Minibinder variants against a YbhB/YbcL family Raf kinase inhibitor-like protein

The target is a YbhB/YbcL family Raf kinase inhibitor-like protein: MSFELKSSAFGEGQNIPKKYSCEGSDSSPDFSWGQPPAGTQEFVLIADDPDAPAGTWVHWVLYGIPGERRSLPEGISKGDQVSDGGVQGKNSFGFNGYGGPCPPHGKPHRYFFKLYALSKHLQATSPGMSKEQLLAAIQGAVLGETQLMGTFAR

Starting binder: MVFYAKLLKIPKEANFVLLKVNFKGLSKEKRKEIIEKRLVSDEYEIEVFGNNGDYGFYLISFKKKKSEEEMKKIAEKVAKDMVKVLEEELKKQ

Backbone model:
Amino acid sequence: MSFELKSSAFGEGQNIPKKYSCEGSDSSPDFSWGQPPAGTQEFVLIADDPDAPAGTWVHWVLYGIPGERRSLPEGISKGDQVSDGGVQGKNSFGFNGYGGPCPPHGKPHRYFFKLYALSKHLQATSPGMSKEQLLAAIQGAVLGETQLMGTFAR
Amino acid sequence: MVFYAKLLKIPKEANFVLLKVNFKGLSKEKRKEIIEKRLVSDEYEIEVFGNNGDYGFYLISFKKKKSEEEMKKIAEKVAKDMVKVLEEELKKQ
């Protein structure tokens, strides 16, 4: 099994259902992945939209995911902690957790969910890290990465 | 509750501004109705770009090219008008 990020909600390049967007319940999608690189201790997941009018818009920052995990459930609560392990950082909407697609009306935006496998446990993993802070903290520790891209328009 | 609006960003060479608005106490549907019906202009369009329950993010796009200073001035006026309208709607309860 390769290290490949998947969701039951949408496939690569497919539409993200309204349930996971600002036009629905704004719930986070489920995710699953195969065997990570040997030596993986933790995962990081970052979701963002590079097509946003003001530049890349960060929708989800998730870190400290235990290395034995192979999935994330649908509907992870907004806030600091993830019930089965992990913490949430600050998205571009200004809160900790998942904020769904909410593009201006018009052409579809691409939403990238990127999963990073880390060779170490992150130190001092307080909630509320930004994408930039997190990427700096994992530099040199990434064993592999995988992504899933979905689209949304309204 | 106190409503306020803040100019968030004017990207270089952009003809739009991004505005963050706090409007605690009003439903998502009511906020949208106010924008669509009460803050209408021939000079710009306002569109919801996202929200988190207590905040909304608004893209104000100008129909004709504007200088940065013109956009700031208009954005500040829109922000003040938006807060005023939101306060009026809350008082009708």

All structures and changes in binding described here are computed, not measured.

1. Val48Leu and Phe49Tyr alter neighboring residues on strand 3 of the starting binder, which has no reliable docked position from which to read contacts. Is the pair a predicted upgrade or downgrade for binding? An upgrade, and both mutations are kept. Leu48 rests against the target's Cys22 and Cys102 and makes a backbone hydrogen bond to its Arg154, while Tyr49 meets target Pro53, Trp57 and Pro104. The larger side chains may fit these mostly nonpolar patches better, though neither can be credited alone.

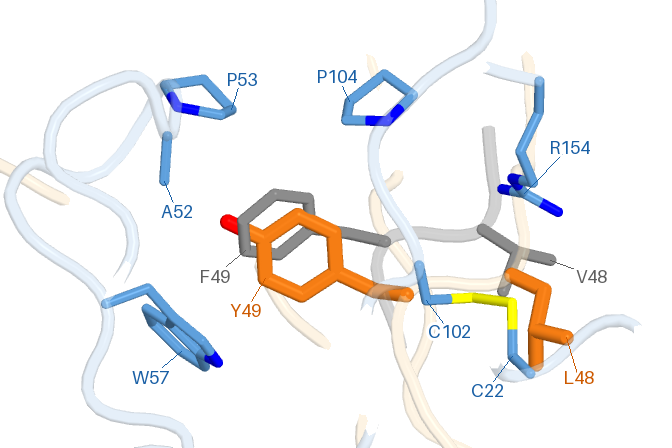
Val48Leu and Phe49Tyr, with old side chains in gray, new ones in orange and target residues, including Cys22, Pro53, Trp57, Cys102, Pro104 and Arg154, in blue. Only one of the repeated predictions is pictured each time, with dashes for its possible hydrogen bonds; the description keeps to bonds found in a majority of the models.

2. Phe16Arg replaces a ring on binder strand 2 that lies against target Pro53 and Ala54. Which direction does predicted binding move? Sharply downward from the best design so far. The binder no longer docks convincingly, probably because these small nonpolar residues offer nothing to compensate for burying a charge.

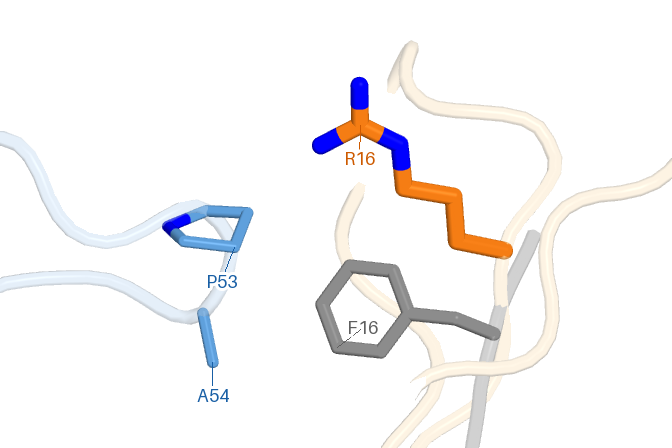
Phe16Arg beside target Pro53 and Ala54.

3. Tyr49Leu changes the strand 3 residue touching target Pro53, Trp57 and Pro104, and Lys64Asn changes a binder loop residue with no consistent contact. How does the pair change predicted affinity? It lowers it greatly, leaving no dependable binding position. Losing the broad aromatic face of Tyr49 is the likelier cause, but the two effects are not separated.

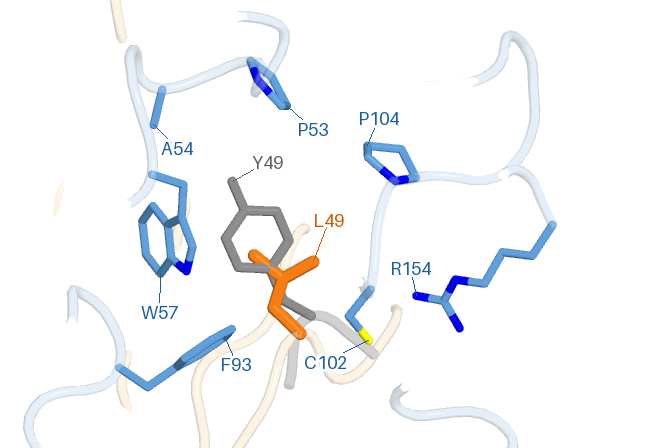
Tyr49Leu among target residues including Pro53, Trp57, Phe93 and Pro104.

4. Leu59Phe puts a ring on binder strand 4, where leucine touches target Pro104. Is this expected to be a stronger or weaker binder than the best design so far? A much weaker one, whose placement on the target is uncertain. Aromatic rings often pack well against proline, but this spot may lack room for a wider, more rigid side chain.

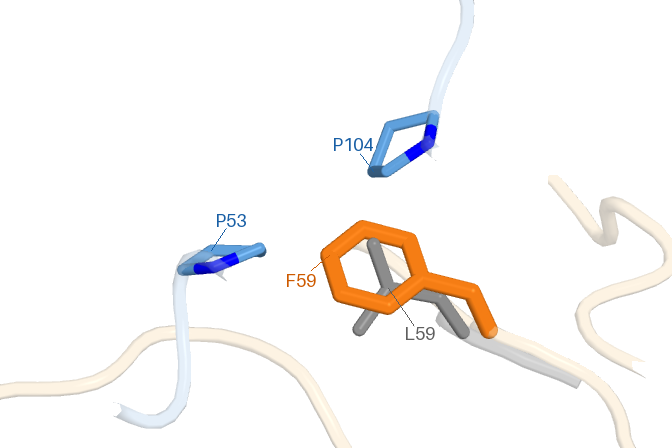
Leu59Phe near target Pro53 and Pro104.

5. Gly50Ile adds a branched side chain to strand 3, where glycine only grazes target Phe93 and Cys102. Does this design outperform the best so far in modelled binding? No, it falls far short and finds no convincing fit. Having no side chain may be what lets this part of the strand approach the target.

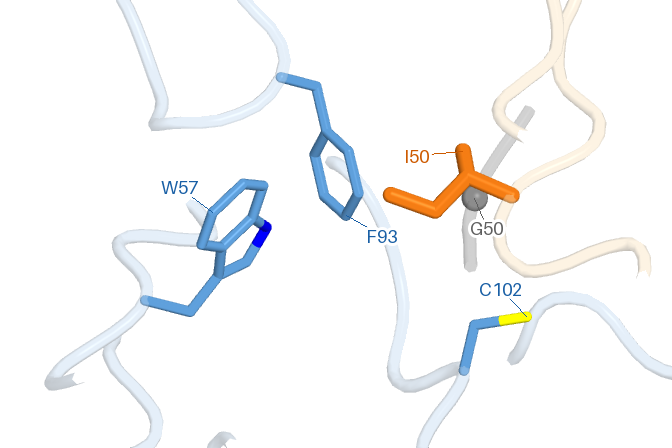
Gly50Ile, overlaid on the earlier design's pose, with target Trp57, Phe93 and Cys102.

6. Gly50Pro replaces the same glycine near target Phe93 and Cys102, and Leu59Lys replaces the leucine against target Pro104. Should someone ordering this design expect better or worse binding than from the best so far? Much worse, with no reliable complex predicted. Proline can distort a strand and lacks a backbone hydrogen bond donor, while lysine brings charge to a nonpolar contact. Either or both could be responsible.

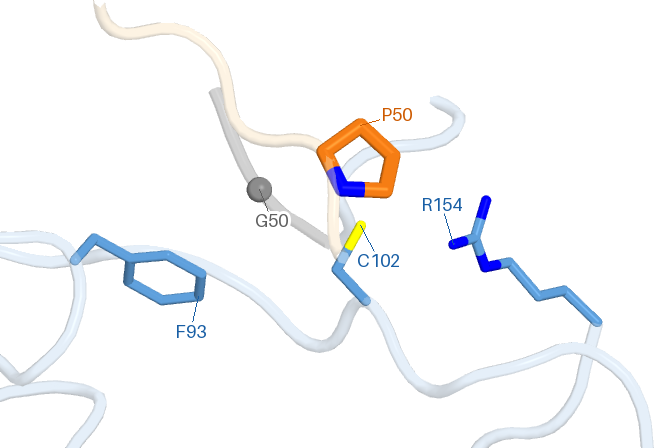
Gly50Pro with target Phe93, Cys102 and Arg154.

7. Glu47Leu removes a strand 3 carboxylate. The glutamate lies against target Pro104 and hydrogen bonds to both the backbone and side chain of target His105. For predicted binding, is this an upgrade or a downgrade? A large downgrade, and the docking becomes uncertain. Leucine's side chain cannot accept hydrogen bonds, which suggests that nonpolar packing alone is not enough here.

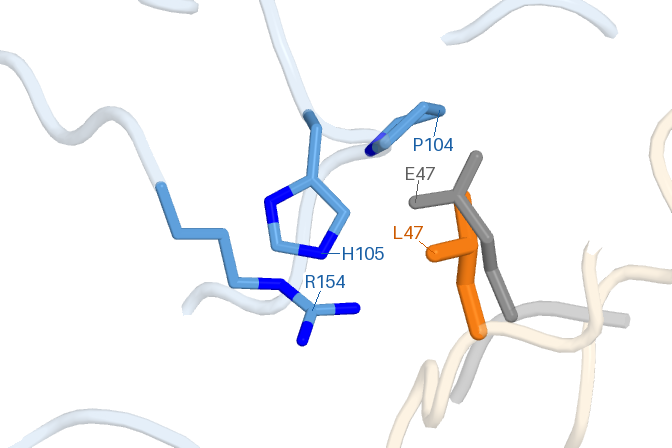
Glu47Leu beside target Pro104, His105 and Arg154.

8. Phe16Met exchanges the strand 2 ring on target Pro53 and Ala54 for a flexible, sulfur-containing chain. Which way does computed binding move? Upward, and the mutation is carried forward. Met16 touches only Pro53 of that pair, and elsewhere binder Glu47 gains a salt bridge with target Arg154. Unlike arginine, methionine keeps the contact nonpolar, and its flexibility may let the binder settle more favorably.

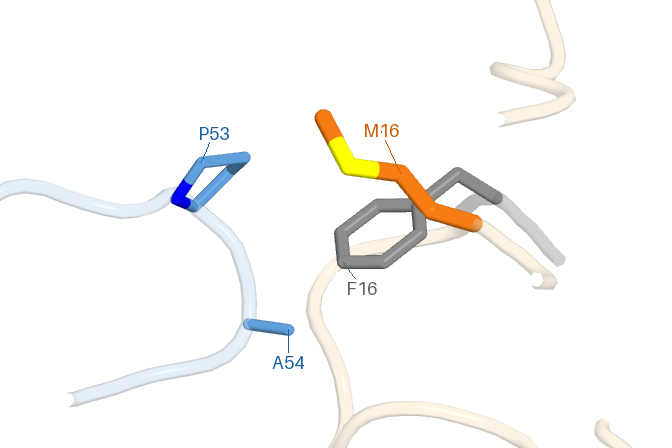
Phe16Met beside target Pro53 and Ala54.

9. Leu48Glu places an acid on strand 3, where leucine contacts target Cys22 and Cys102 and makes a backbone hydrogen bond to target Arg154. How does this change affinity? It is predicted to lower it substantially, and no clear binding position remains. Even with an arginine nearby, stripping water from a carboxylate to set it against the cysteines is probably too costly.

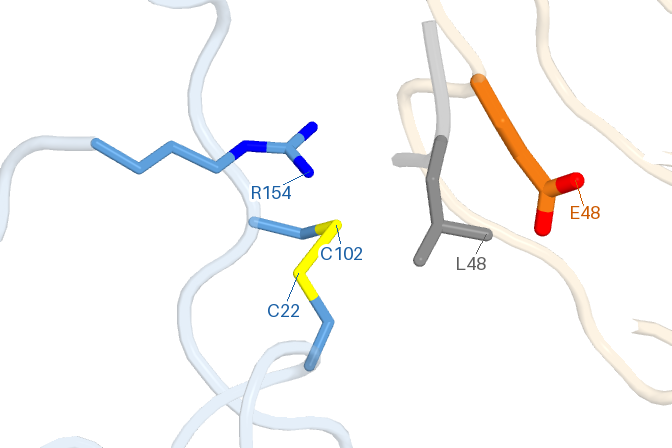
Leu48Glu with target Cys22, Cys102 and Arg154.

10. Ser61Met lengthens a residue on binder strand 4 that makes no lasting contact with the target. Which better describes the prediction, a stronger binder than the best design so far or a weaker one? A stronger binder, so the mutation stays. Met61 reaches target Pro104, apparently covering nonpolar surface that serine is too short to use.

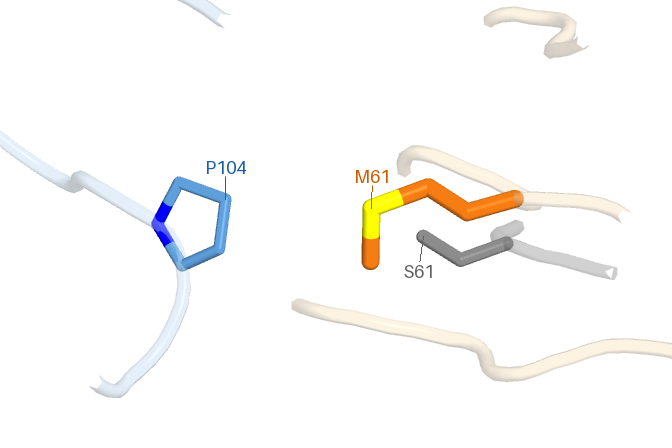
Ser61Met next to target Pro104.

11. Leu48Tyr substitutes an aromatic ring for the strand 3 leucine on target Cys22 and Cys102. Is it predicted to outperform the best design so far? No, it underperforms by a wide margin. Tyr48 keeps Cys102 and the backbone hydrogen bond to target Arg154 but loses Cys22. Binder Lys28 loses its hydrogen bond to the backbone of target Gly24, and binder Glu47 loses its bond to the target's His105 backbone and its salt bridge with Arg154. Although binder Leu59 gains contact with target Pro104, the bulky ring seems to push several polar partners out of alignment.

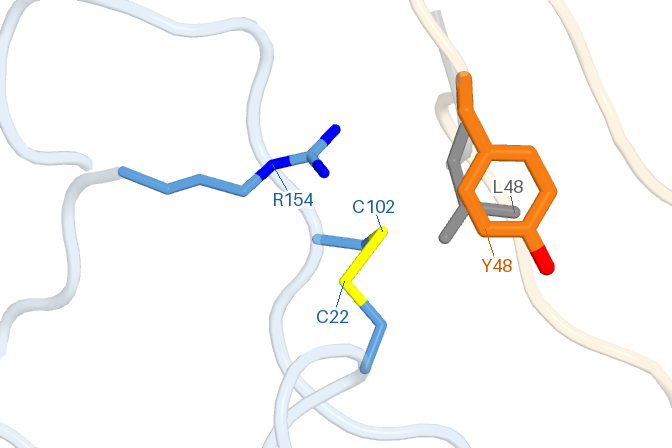
Leu48Tyr with target Cys22, Cys102 and Arg154.

12. Lys9Ala shortens a strand 1 residue that just brushes target Trp57, and Phe57Leu removes a ring on binder strand 4 that sits against target Phe93 and Phe95. If ordered, would this design be expected to bind better or worse than the best so far? Far worse, with no trustworthy docked arrangement. The loss of packing between aromatic rings is a plausible cause, although Lys9Ala may contribute.

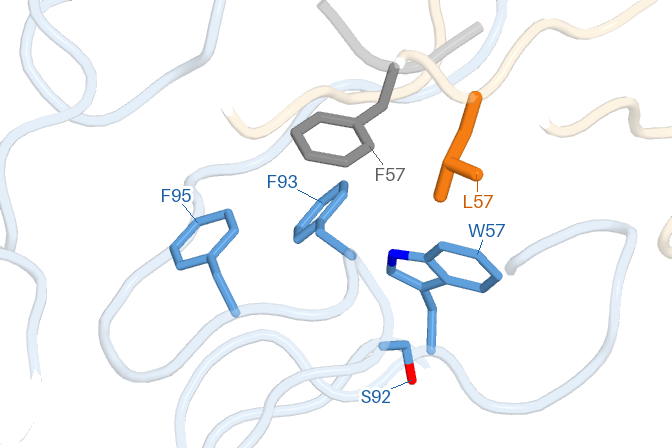
Binder mutation Phe57Leu with target Trp57, Ser92, Phe93 and Phe95.

13. Pro11Phe replaces a strand 1 proline that touches target Ala54. Is the modelled result an upgrade or a downgrade for binding? An upgrade, and it becomes the best design so far. Phe11 keeps Ala54 and also reaches target Trp57, while binder Lys28 gains a hydrogen bond to the backbone of target Cys22. The larger ring probably helps by spanning the nonpolar surface between the alanine and the tryptophan.

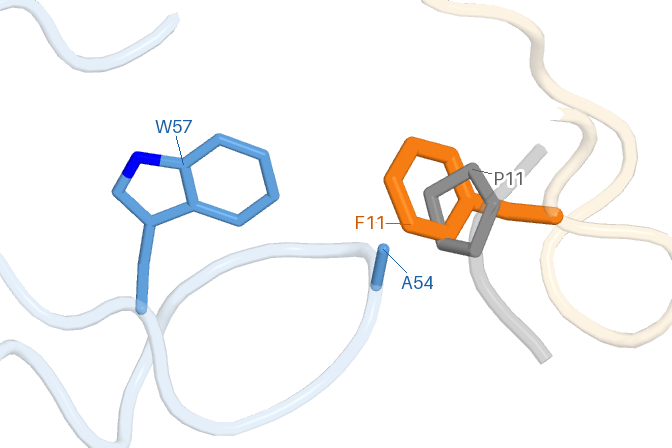
Pro11Phe beside target Ala54 and Trp57.

14. Met61Phe swaps the strand 4 methionine on target Pro104 for a ring. Which direction does predicted binding move? It stays about flat, so Met61 is retained. Phe61 touches target Pro53 as well as Pro104, and binder Met16 picks up target Ala54. The contacts do not explain why these additions bring no gain, but either large nonpolar residue appears to serve.

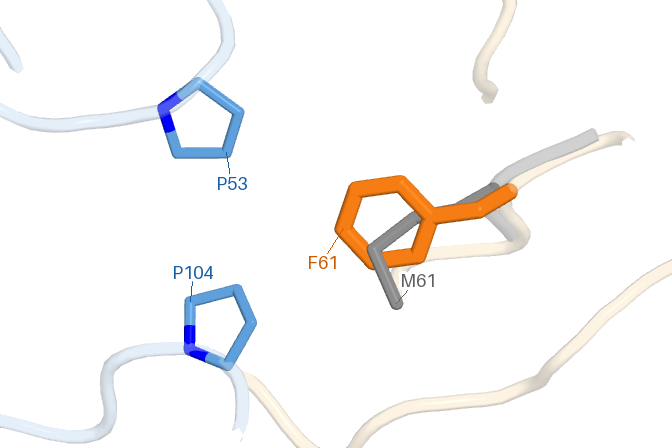
Met61Phe near target Pro53 and Pro104.

15. Asn52Thr alters a strand 3 residue lying against target Lys78 and Phe95, and Phe57Met replaces the binder ring on target Phe93 and Phe95. What do they do to computed affinity? They lower it markedly. Thr52 keeps only Phe95, and Met57 only Phe93. Binder Leu48 also loses target Cys22, and binder Tyr49 loses target Phe93. Thinner packing here may loosen the fit along strand 3, though neither mutation is tested alone.

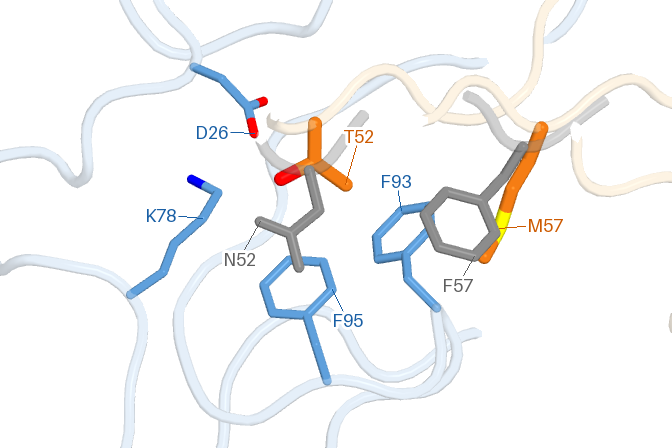
Asn52Thr and Phe57Met with target Asp26, Lys78, Phe93 and Phe95.

16. Phe11Glu puts a carboxylate in place of the strand 1 ring touching target Ala54 and Trp57. Is the predicted binder stronger or weaker than the best design so far? Much weaker, and it cannot be placed on the target with confidence. Glutamate probably both forfeits the ring's packing and brings an unpaired charge to a nonpolar patch.

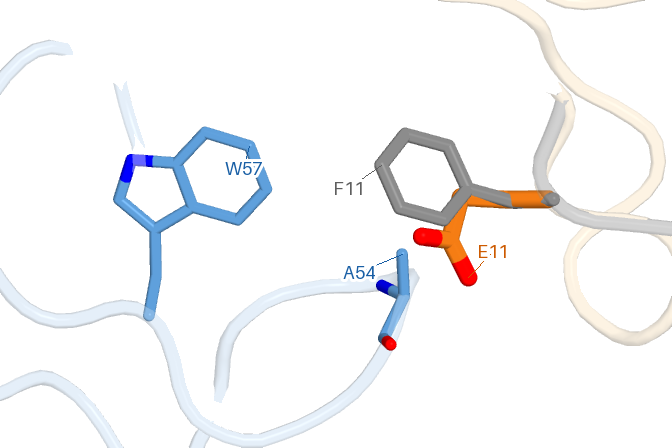
Phe11Glu, overlaid on the earlier design's pose, with target Ala54 and Trp57.

The best design overall is design 13, which carries Pro11Phe, Phe16Met, Val48Leu, Phe49Tyr and Ser61Met. It is predicted to bind far better than the starting binder, and its interface is modelled with confidence.

Its sequence: MVFYAKLLKIFKEANMVLLKVNFKGLSKEKRKEIIEKRLVSDEYEIELYGNNGDYGFYLIMFKKKKSEEEMKKIAEKVAKDMVKVLEEELKKQ

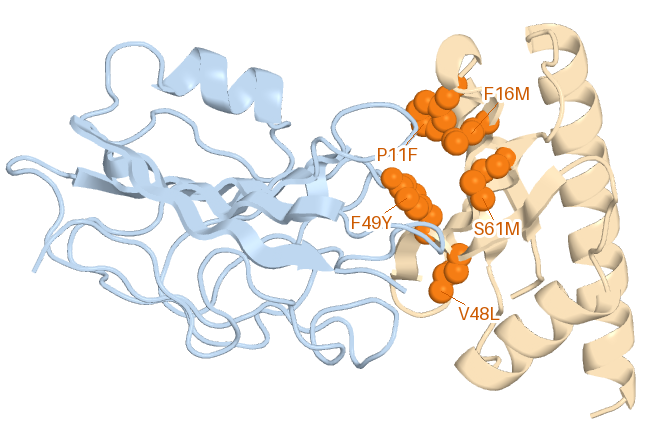
The whole final complex, with the target in pale blue, the binder in pale orange and side chains that differ from the start as orange spheres.

The predictions favor a binder whose strands lay well-fitted nonpolar side chains against the target's loops and its Trp57. Aromatic residues suit binder position 11, against target Ala54 and Trp57. They also appear to suit position 49, against target Trp57, Phe93 and Pro104, and position 57, against target Phe93 and Phe95, although that evidence comes from paired mutations. Methionine is favored at binder position 16 beside target Pro53, leucine at 48 against the two target cysteines, and either methionine or phenylalanine at 61 over target Pro104.

Polar residues complete the modelled interface. Binder position 47 favors glutamate, which bonds with target His105 and Arg154. Binder Lys28 hydrogen bonds to the target backbone at Cys22 and Gly24, and binder Asn52 rests on target Lys78 and Phe95, though neither is tested alone. The predictions argue against the charged replacements tried at binder positions 11, 16 and 48, against aromatic bulk at 48 and 59, and against giving up the carboxylate at 47 or the glycine at 50.